# Mutating a Minibinder Against a Legionella Transcriptional Regulator

The target was a transcriptional regulator from *Legionella pneumophila*, or possibly one domain of it.

Target sequence: MNNLKEIQENRKVFFLLKEEQLVQQLIIKSLLKEHYMIEELAQIIGSQVATILSVQKGKSKLEQHTLNNLIHLFYQVNN

Starting binder sequence: SRERRRLEKQLRFIEVALDLLAEEPGVDPADIAEGRRMVRRIRRSRNRRRAMRAFERHVRRLFRRLGLSDSFADLFLDILDELQ

The two are predicted to dock like this:
């Protein structure tokens, strides 16, 4: 994700955070719809159900390690 | 066929994105409806690859109307291209 486009002023910082959250929400929603129960997803990516629910609601973002696991899983199951 | 299964994965991913964006405050329902019509047009097309390329050309405009950056549109299209 290119978040350096057009030096991010106060307002643009908000949009970057929102878009990062949207990507994670999208991937989580797709995996839960198509492949996994939330408890299974949490176990596979090394997270907690409460964390996944918070991210799904747009209230937080995954830590980088967990996010990497999520993205890897997404491409693995969609291959 | 593998190509048709890949296209259906792409369309379902687009539909998940539209469902998600429809819940955002301030999103015009007409813009979401436009996105859903584009998905239906792709499914109905005899040349689905061509119809999908047409959607991809419009996704930046649609996302801008929804308040999303071109960088987000680029990422979204990259994800679609990687689905198999």

All structures and effects on binding were computed with a model rather than measured.

## Helix 1 and the target's lysines

Trial 1 introduced D19E in helix 1 and H58F in helix 3, where neither original residue touched the target steadily. The predicted interaction benefited greatly, and this variant became the reference, the best design so far. Binder Glu19 formed a salt bridge with target Lys33, and binder Glu23 gained one with target Lys29, while binder Phe72 lost target Val23. Glutamate's longer reach may have helped, but Phe58, though it made no steady contact, could have contributed through the binder's fold.

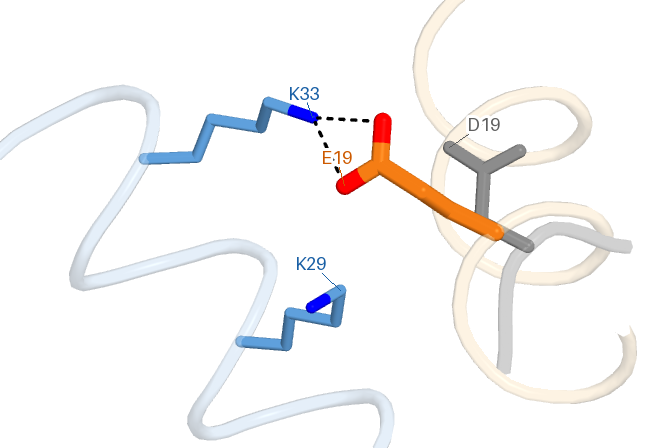
D19E is shown with target Lys29 and Lys33, with the old side chain gray, the new one orange and target residues blue. Dashes in these pictures mark polar contacts in a single prediction; only those that persist from model to model count as bonds in the text.

Trial 2 combined V16K and Q84R. Binder Val16 packed against target Leu26, Lys29 and Ser30, and the terminal Gln84 made a backbone hydrogen bond with target Asn78. With these mutations included, the binder was predicted to fall far short of the reference. No reliable bound structure emerged. Lysine may have been a poor fit between a leucine and another positive charge, although Q84R was not tested separately.

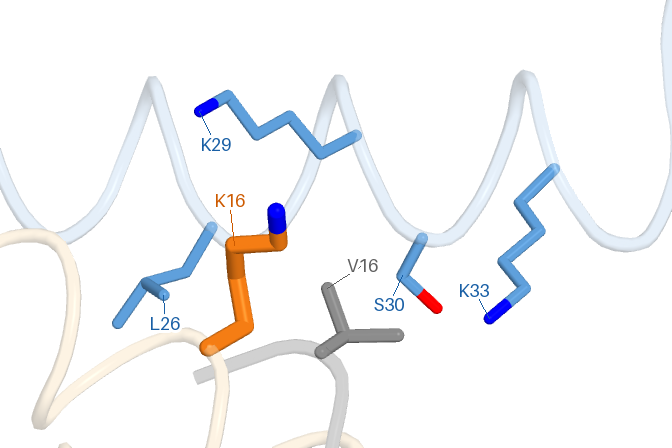
V16K is shown with target Leu26, Lys29, Ser30 and Lys33.

Trial 3 made A17V and V59A. Binder Ala17 lay against target Leu26, whereas Val59 in helix 3 had no steady partner on the target. The variant was predicted to bind much worse, and its placement was uncertain. A branched valine may have crowded Leu26, or the smaller Ala59 may have loosened the binder's fold.

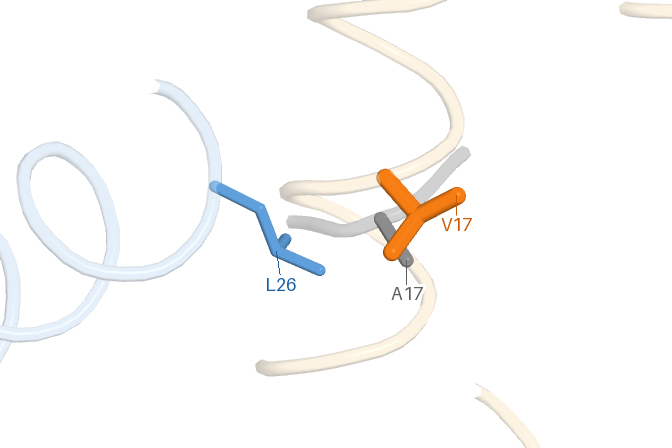
A17V is shown with target Leu26.

Trial 4 applied E19D and E23R to the binder glutamates paired with target Lys33 and Lys29, respectively. Once these were introduced, the modelled interaction weakened sharply, leaving no dependable complex. Arg23 would have placed a positive charge near Lys29, plausibly a harsher change than shortening the acid at position 19.

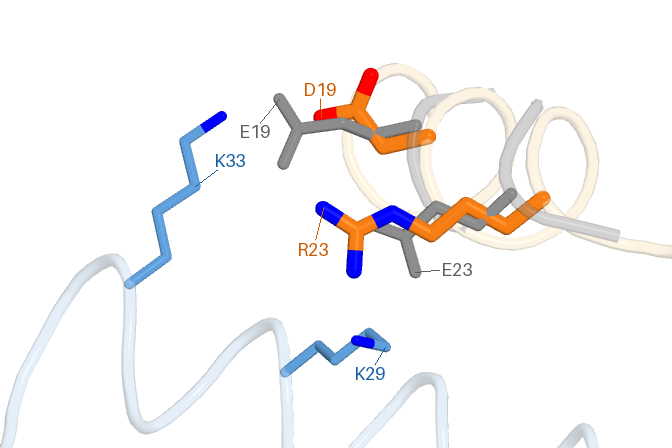
E19D and E23R are shown with target Lys29 and Lys33.

## The hydrophobic patch around target Leu26 and Phe74

Trial 5 paired L20W with I79M. Binder Leu20 rested on target Gln25 and Leu26, and Ile79 in helix 4 on target Phe74. The predicted interaction suffered badly, and the model could not settle on a binding arrangement. Tryptophan may have been too bulky, or flexible methionine may have packed less well than isoleucine.

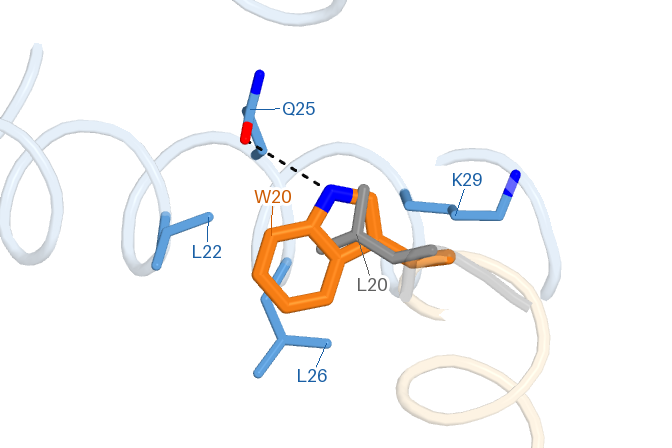
L20W is shown with target Leu22, Gln25, Leu26 and Lys29.

Trial 6 introduced F13Y and S69Y. Binder Phe13 packed against target Leu26, Ser30 and Phe74, while Ser69, in a loop, hydrogen-bonded to target Glu19 through its backbone and side chain. This binder was expected to underperform the reference by a wide margin, and its contacts could not be assigned. Tyr13 may have forced a hydroxyl into a largely nonpolar site, and Tyr69 was probably too long to reproduce serine's hydrogen bonding.

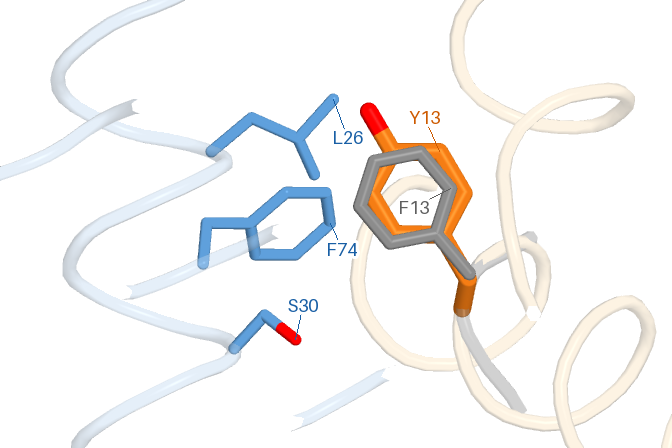
F13Y is shown with target Leu26, Ser30 and Phe74, with the variant superimposed on the earlier design's pose.

## Helix 4 and its neighbours

Trial 7 combined F72Y and E82R, both in helix 4. Binder Phe72 lay against target Glu19 and Leu22, and Glu82 only grazed target Tyr75. Predicted binding was much worse, with no trustworthy placement on the target. Burying a polar group at position 72 may have been costly, although the charge reversal at 82 could also have mattered.

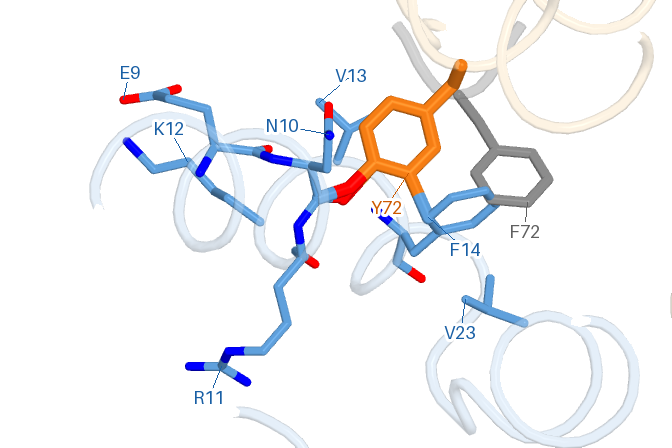
F72Y is shown with target residues Glu9 through Phe14 and Val23.

Trial 8 made L68M and L75F. The binder's loop residue Leu68 packed against target Leu22, and Leu75 brushed target Val23. With both introduced, the predicted interaction weakened. Yet Met68 still touched Leu22, Phe75 packed against Val23, and binder Leu20 and Phe72 gained target Leu22 and Val23, respectively. The contacts did not explain the decline.

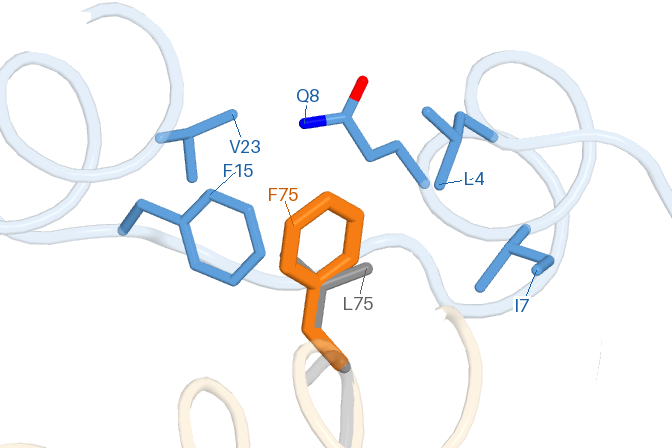
L75F is shown with target Leu4, Ile7, Gln8, Phe15 and Val23, with the old binder superimposed on the new pose.

Trial 9 used A17G and E82S, shrinking the binder's Ala17, which rested on target Leu26, and its Glu82, at the fringe of target Tyr75. The predicted interaction benefited, and both mutations entered the reference. Gly17 made only light contact with Leu26, Ser82 skimmed target Tyr75 and Asn78, and binder Phe72 regained target Val23. Smaller residues may have let the helices settle more closely, which would fit the result with valine at 17, but neither mutation was isolated.

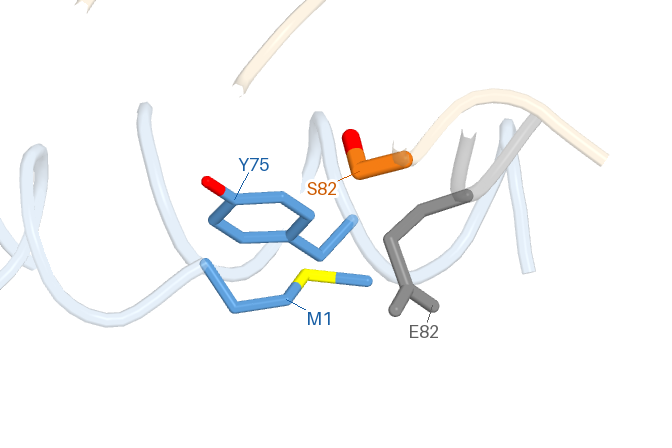
E82S is shown with target Met1 and Tyr75.

Trial 10 paired E24P with L75I. Binder Glu24, in the loop after helix 1, formed a salt bridge with target Lys18, and Leu75 now packed against target Asn3, Leu4 and Phe15. The variant was predicted to trail the reference badly. Neither new residue held a steady contact, and binder Phe72 lost target Phe15, although Leu20 gained target Lys29. Proline could not supply the negative charge, and isoleucine, branching nearer the backbone, may have lacked leucine's fit.

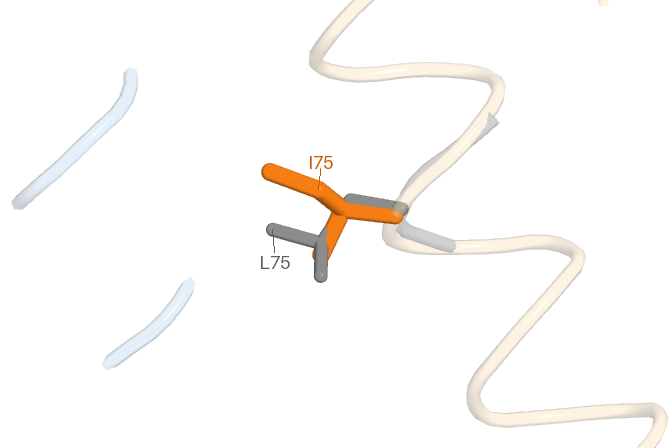
L75I is shown with the old binder superimposed on the new pose, and no target residue lies close enough to be drawn.

Trial 11 introduced F13N and F72K. Binder Phe13 covered target Leu26, Ser30 and Phe74, while Phe72 covered target Phe15, Glu19, Leu22 and Val23. The variant was predicted to bind far worse and had no convincing bound structure. Replacing both rings with polar side chains probably removed much of the hydrophobic packing.

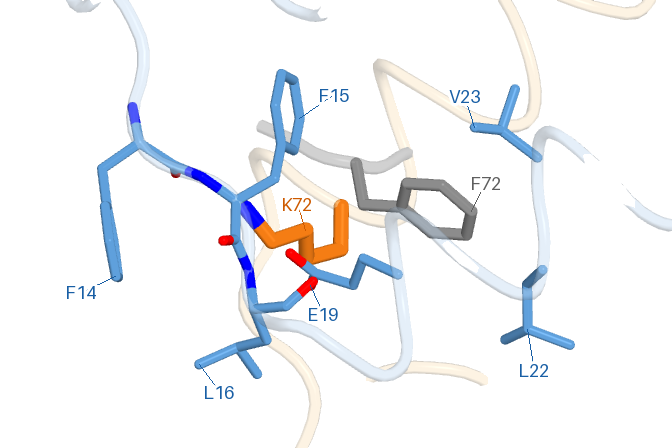
F72K is shown with target Phe14, Phe15, Leu16, Glu19, Leu22 and Val23, with the variant superimposed on the earlier design's pose.

## Along helix 1 and into the loops

Trial 12 combined E19D and L20I. Binder Glu19 paired with target Lys33, and Leu20 packed against target Leu22, Gln25 and Leu26. The predicted interaction persisted essentially unaltered, and the reference was kept. Asp19 made no steady contact, while Ile20 retained Gln25 and Leu26 and exchanged Leu22 for target Lys29. The Lys33 bridge thus appeared dispensable here, casting suspicion on E23R in trial 4 and cautioning against crediting D19E alone in trial 1.

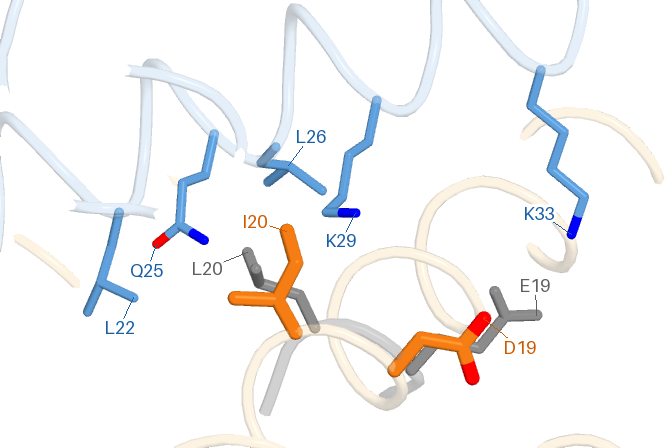
L20I and E19D are shown with target Leu22, Gln25, Leu26, Lys29 and Lys33.

Trial 13 made K9R and E19M. Binder Lys9 lightly touched target Asn78, and Glu19 bridged to target Lys33. The predicted interaction suffered severely, and no reliable complex was obtained. Given trial 12, losing the bridge seemed an insufficient explanation. Removing the negative charge altogether, or adding the bulkier Arg9, may have been responsible.

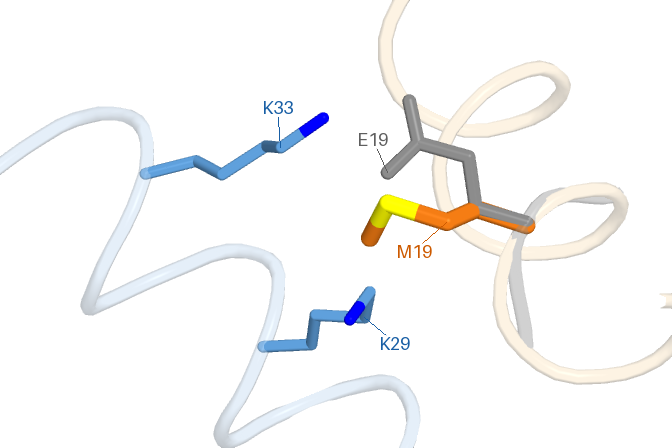
E19M is shown with target Lys29 and Lys33, with the variant superimposed on the earlier design's pose.

Trial 14 introduced L80V and L83I near the binder's C-terminus. Leu80 had no steady target contact, and Leu83 packed against target Phe74 and Asn78. This binder was predicted to outbind the reference and replaced it. Ile83 kept the same partners, Val80 still made no steady contact, and binder Ser82 now packed against target Tyr75. The end of helix 4 may have seated better, through either mutation or both.

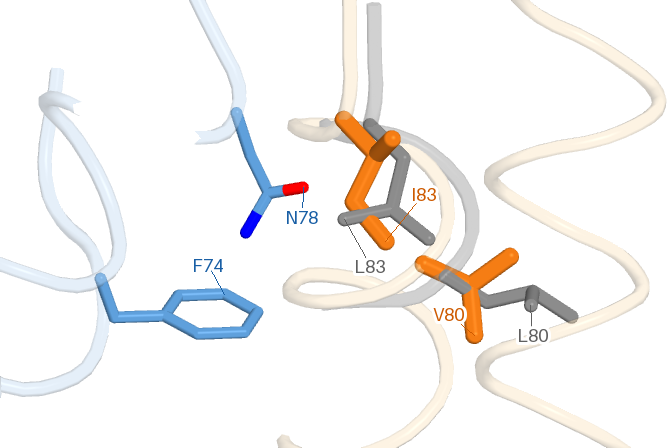
L83I and L80V are shown with target Phe74 and Asn78.

Trial 15 paired F72K with Q84Y. Binder Phe72 contacted target Phe15, Glu19, Leu22 and Val23, while Gln84 made its backbone hydrogen bond with target Asn78 and lay against target Asn79. Predicted binding was far worse, and the binder's position was unresolved. Tyrosine could in principle keep a backbone bond, so the likelier cause was lysine in a mostly nonpolar site, as in trial 11.

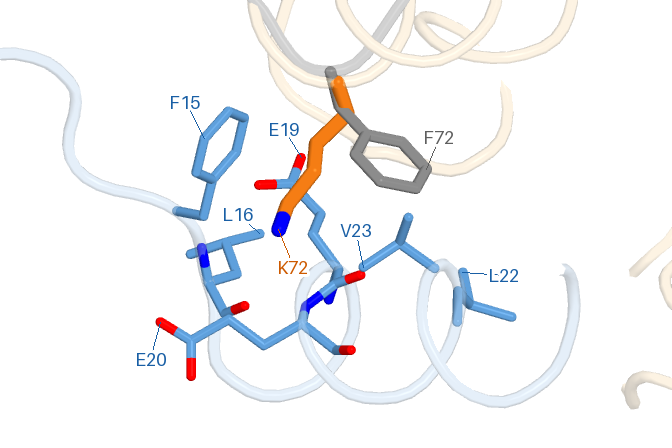
F72K is shown with target Phe15, Leu16, Glu19, Glu20, Leu22 and Val23, with the variant superimposed on the earlier design's pose.

Trial 16 combined L20I and G67S. Binder Leu20 rested on target Leu22, Gln25 and Leu26, and the loop residue Gly67 just reached target Leu16. The modelled interaction remained about the same, so neither mutation was retained. Ile20 again traded Leu22 for target Lys29, and Ser67 stayed at the margin of Leu16. Both sites apparently tolerated these modest changes.

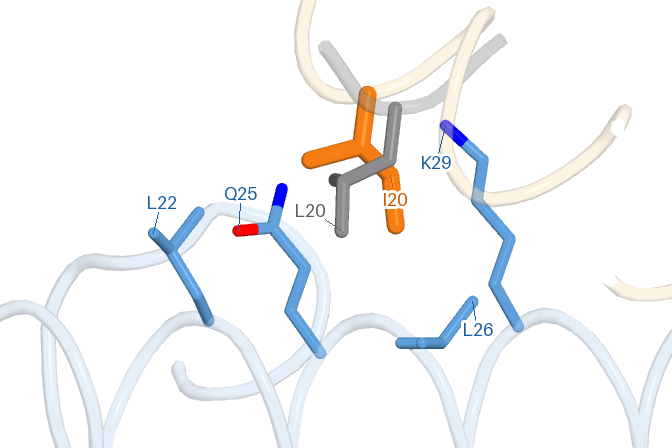
L20I is shown with target Leu22, Gln25, Leu26 and Lys29.

## What the target wants from a binder

The best design came from trial 14 and carried A17G, D19E, H58F, L80V, E82S and L83I. It was predicted to bind far better than the starting binder, with a confidently modelled interface.

Final binder sequence: SRERRRLEKQLRFIEVGLELLAEEPGVDPADIAEGRRMVRRIRRSRNRRRAMRAFERFVRRLFRRLGLSDSFADLFLDIVDSIQ

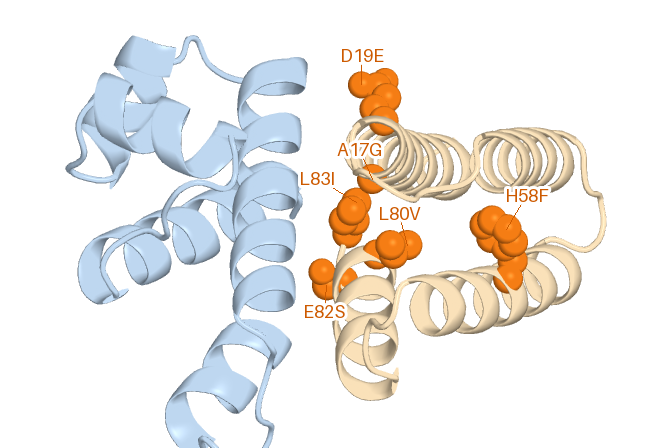
The final complex is shown with the target pale blue, the binder pale orange and side chains that differ from the start as orange spheres.

The predictions favored a hydrophobic centre on two helices. Binder Phe13, Val16, Leu20 and Phe76 surrounded target Leu26, while Ile79 and Ile83 joined Phe13 on target Phe74. Binder Phe72 covered target Phe15, Leu22 and Val23, and Leu75 met target Leu4, Ile7 and Phe15. Position 20 accepted leucine or isoleucine, and small residues at 17 and 82 were favored as a pair.

At the rim, the favored design matched the target's polar groups. Binder Glu19 and Glu24 paired with target Lys33 and Lys18, and binder Arg12 with target Glu34, although aspartate also served at 19. Binder Ser69, Asp78 and the Gln84 backbone hydrogen-bonded to target Glu19, Asn3 and Asn78, respectively.

The predictions disfavored variants with polar or charged replacements at binder positions 13, 16 and 72, extra bulk at 17, 20 or 69, substitutes for Leu75, or loss of the acids at 19, 23 and 24. Because every trial changed two residues, these preferences remained inferences from paired mutations.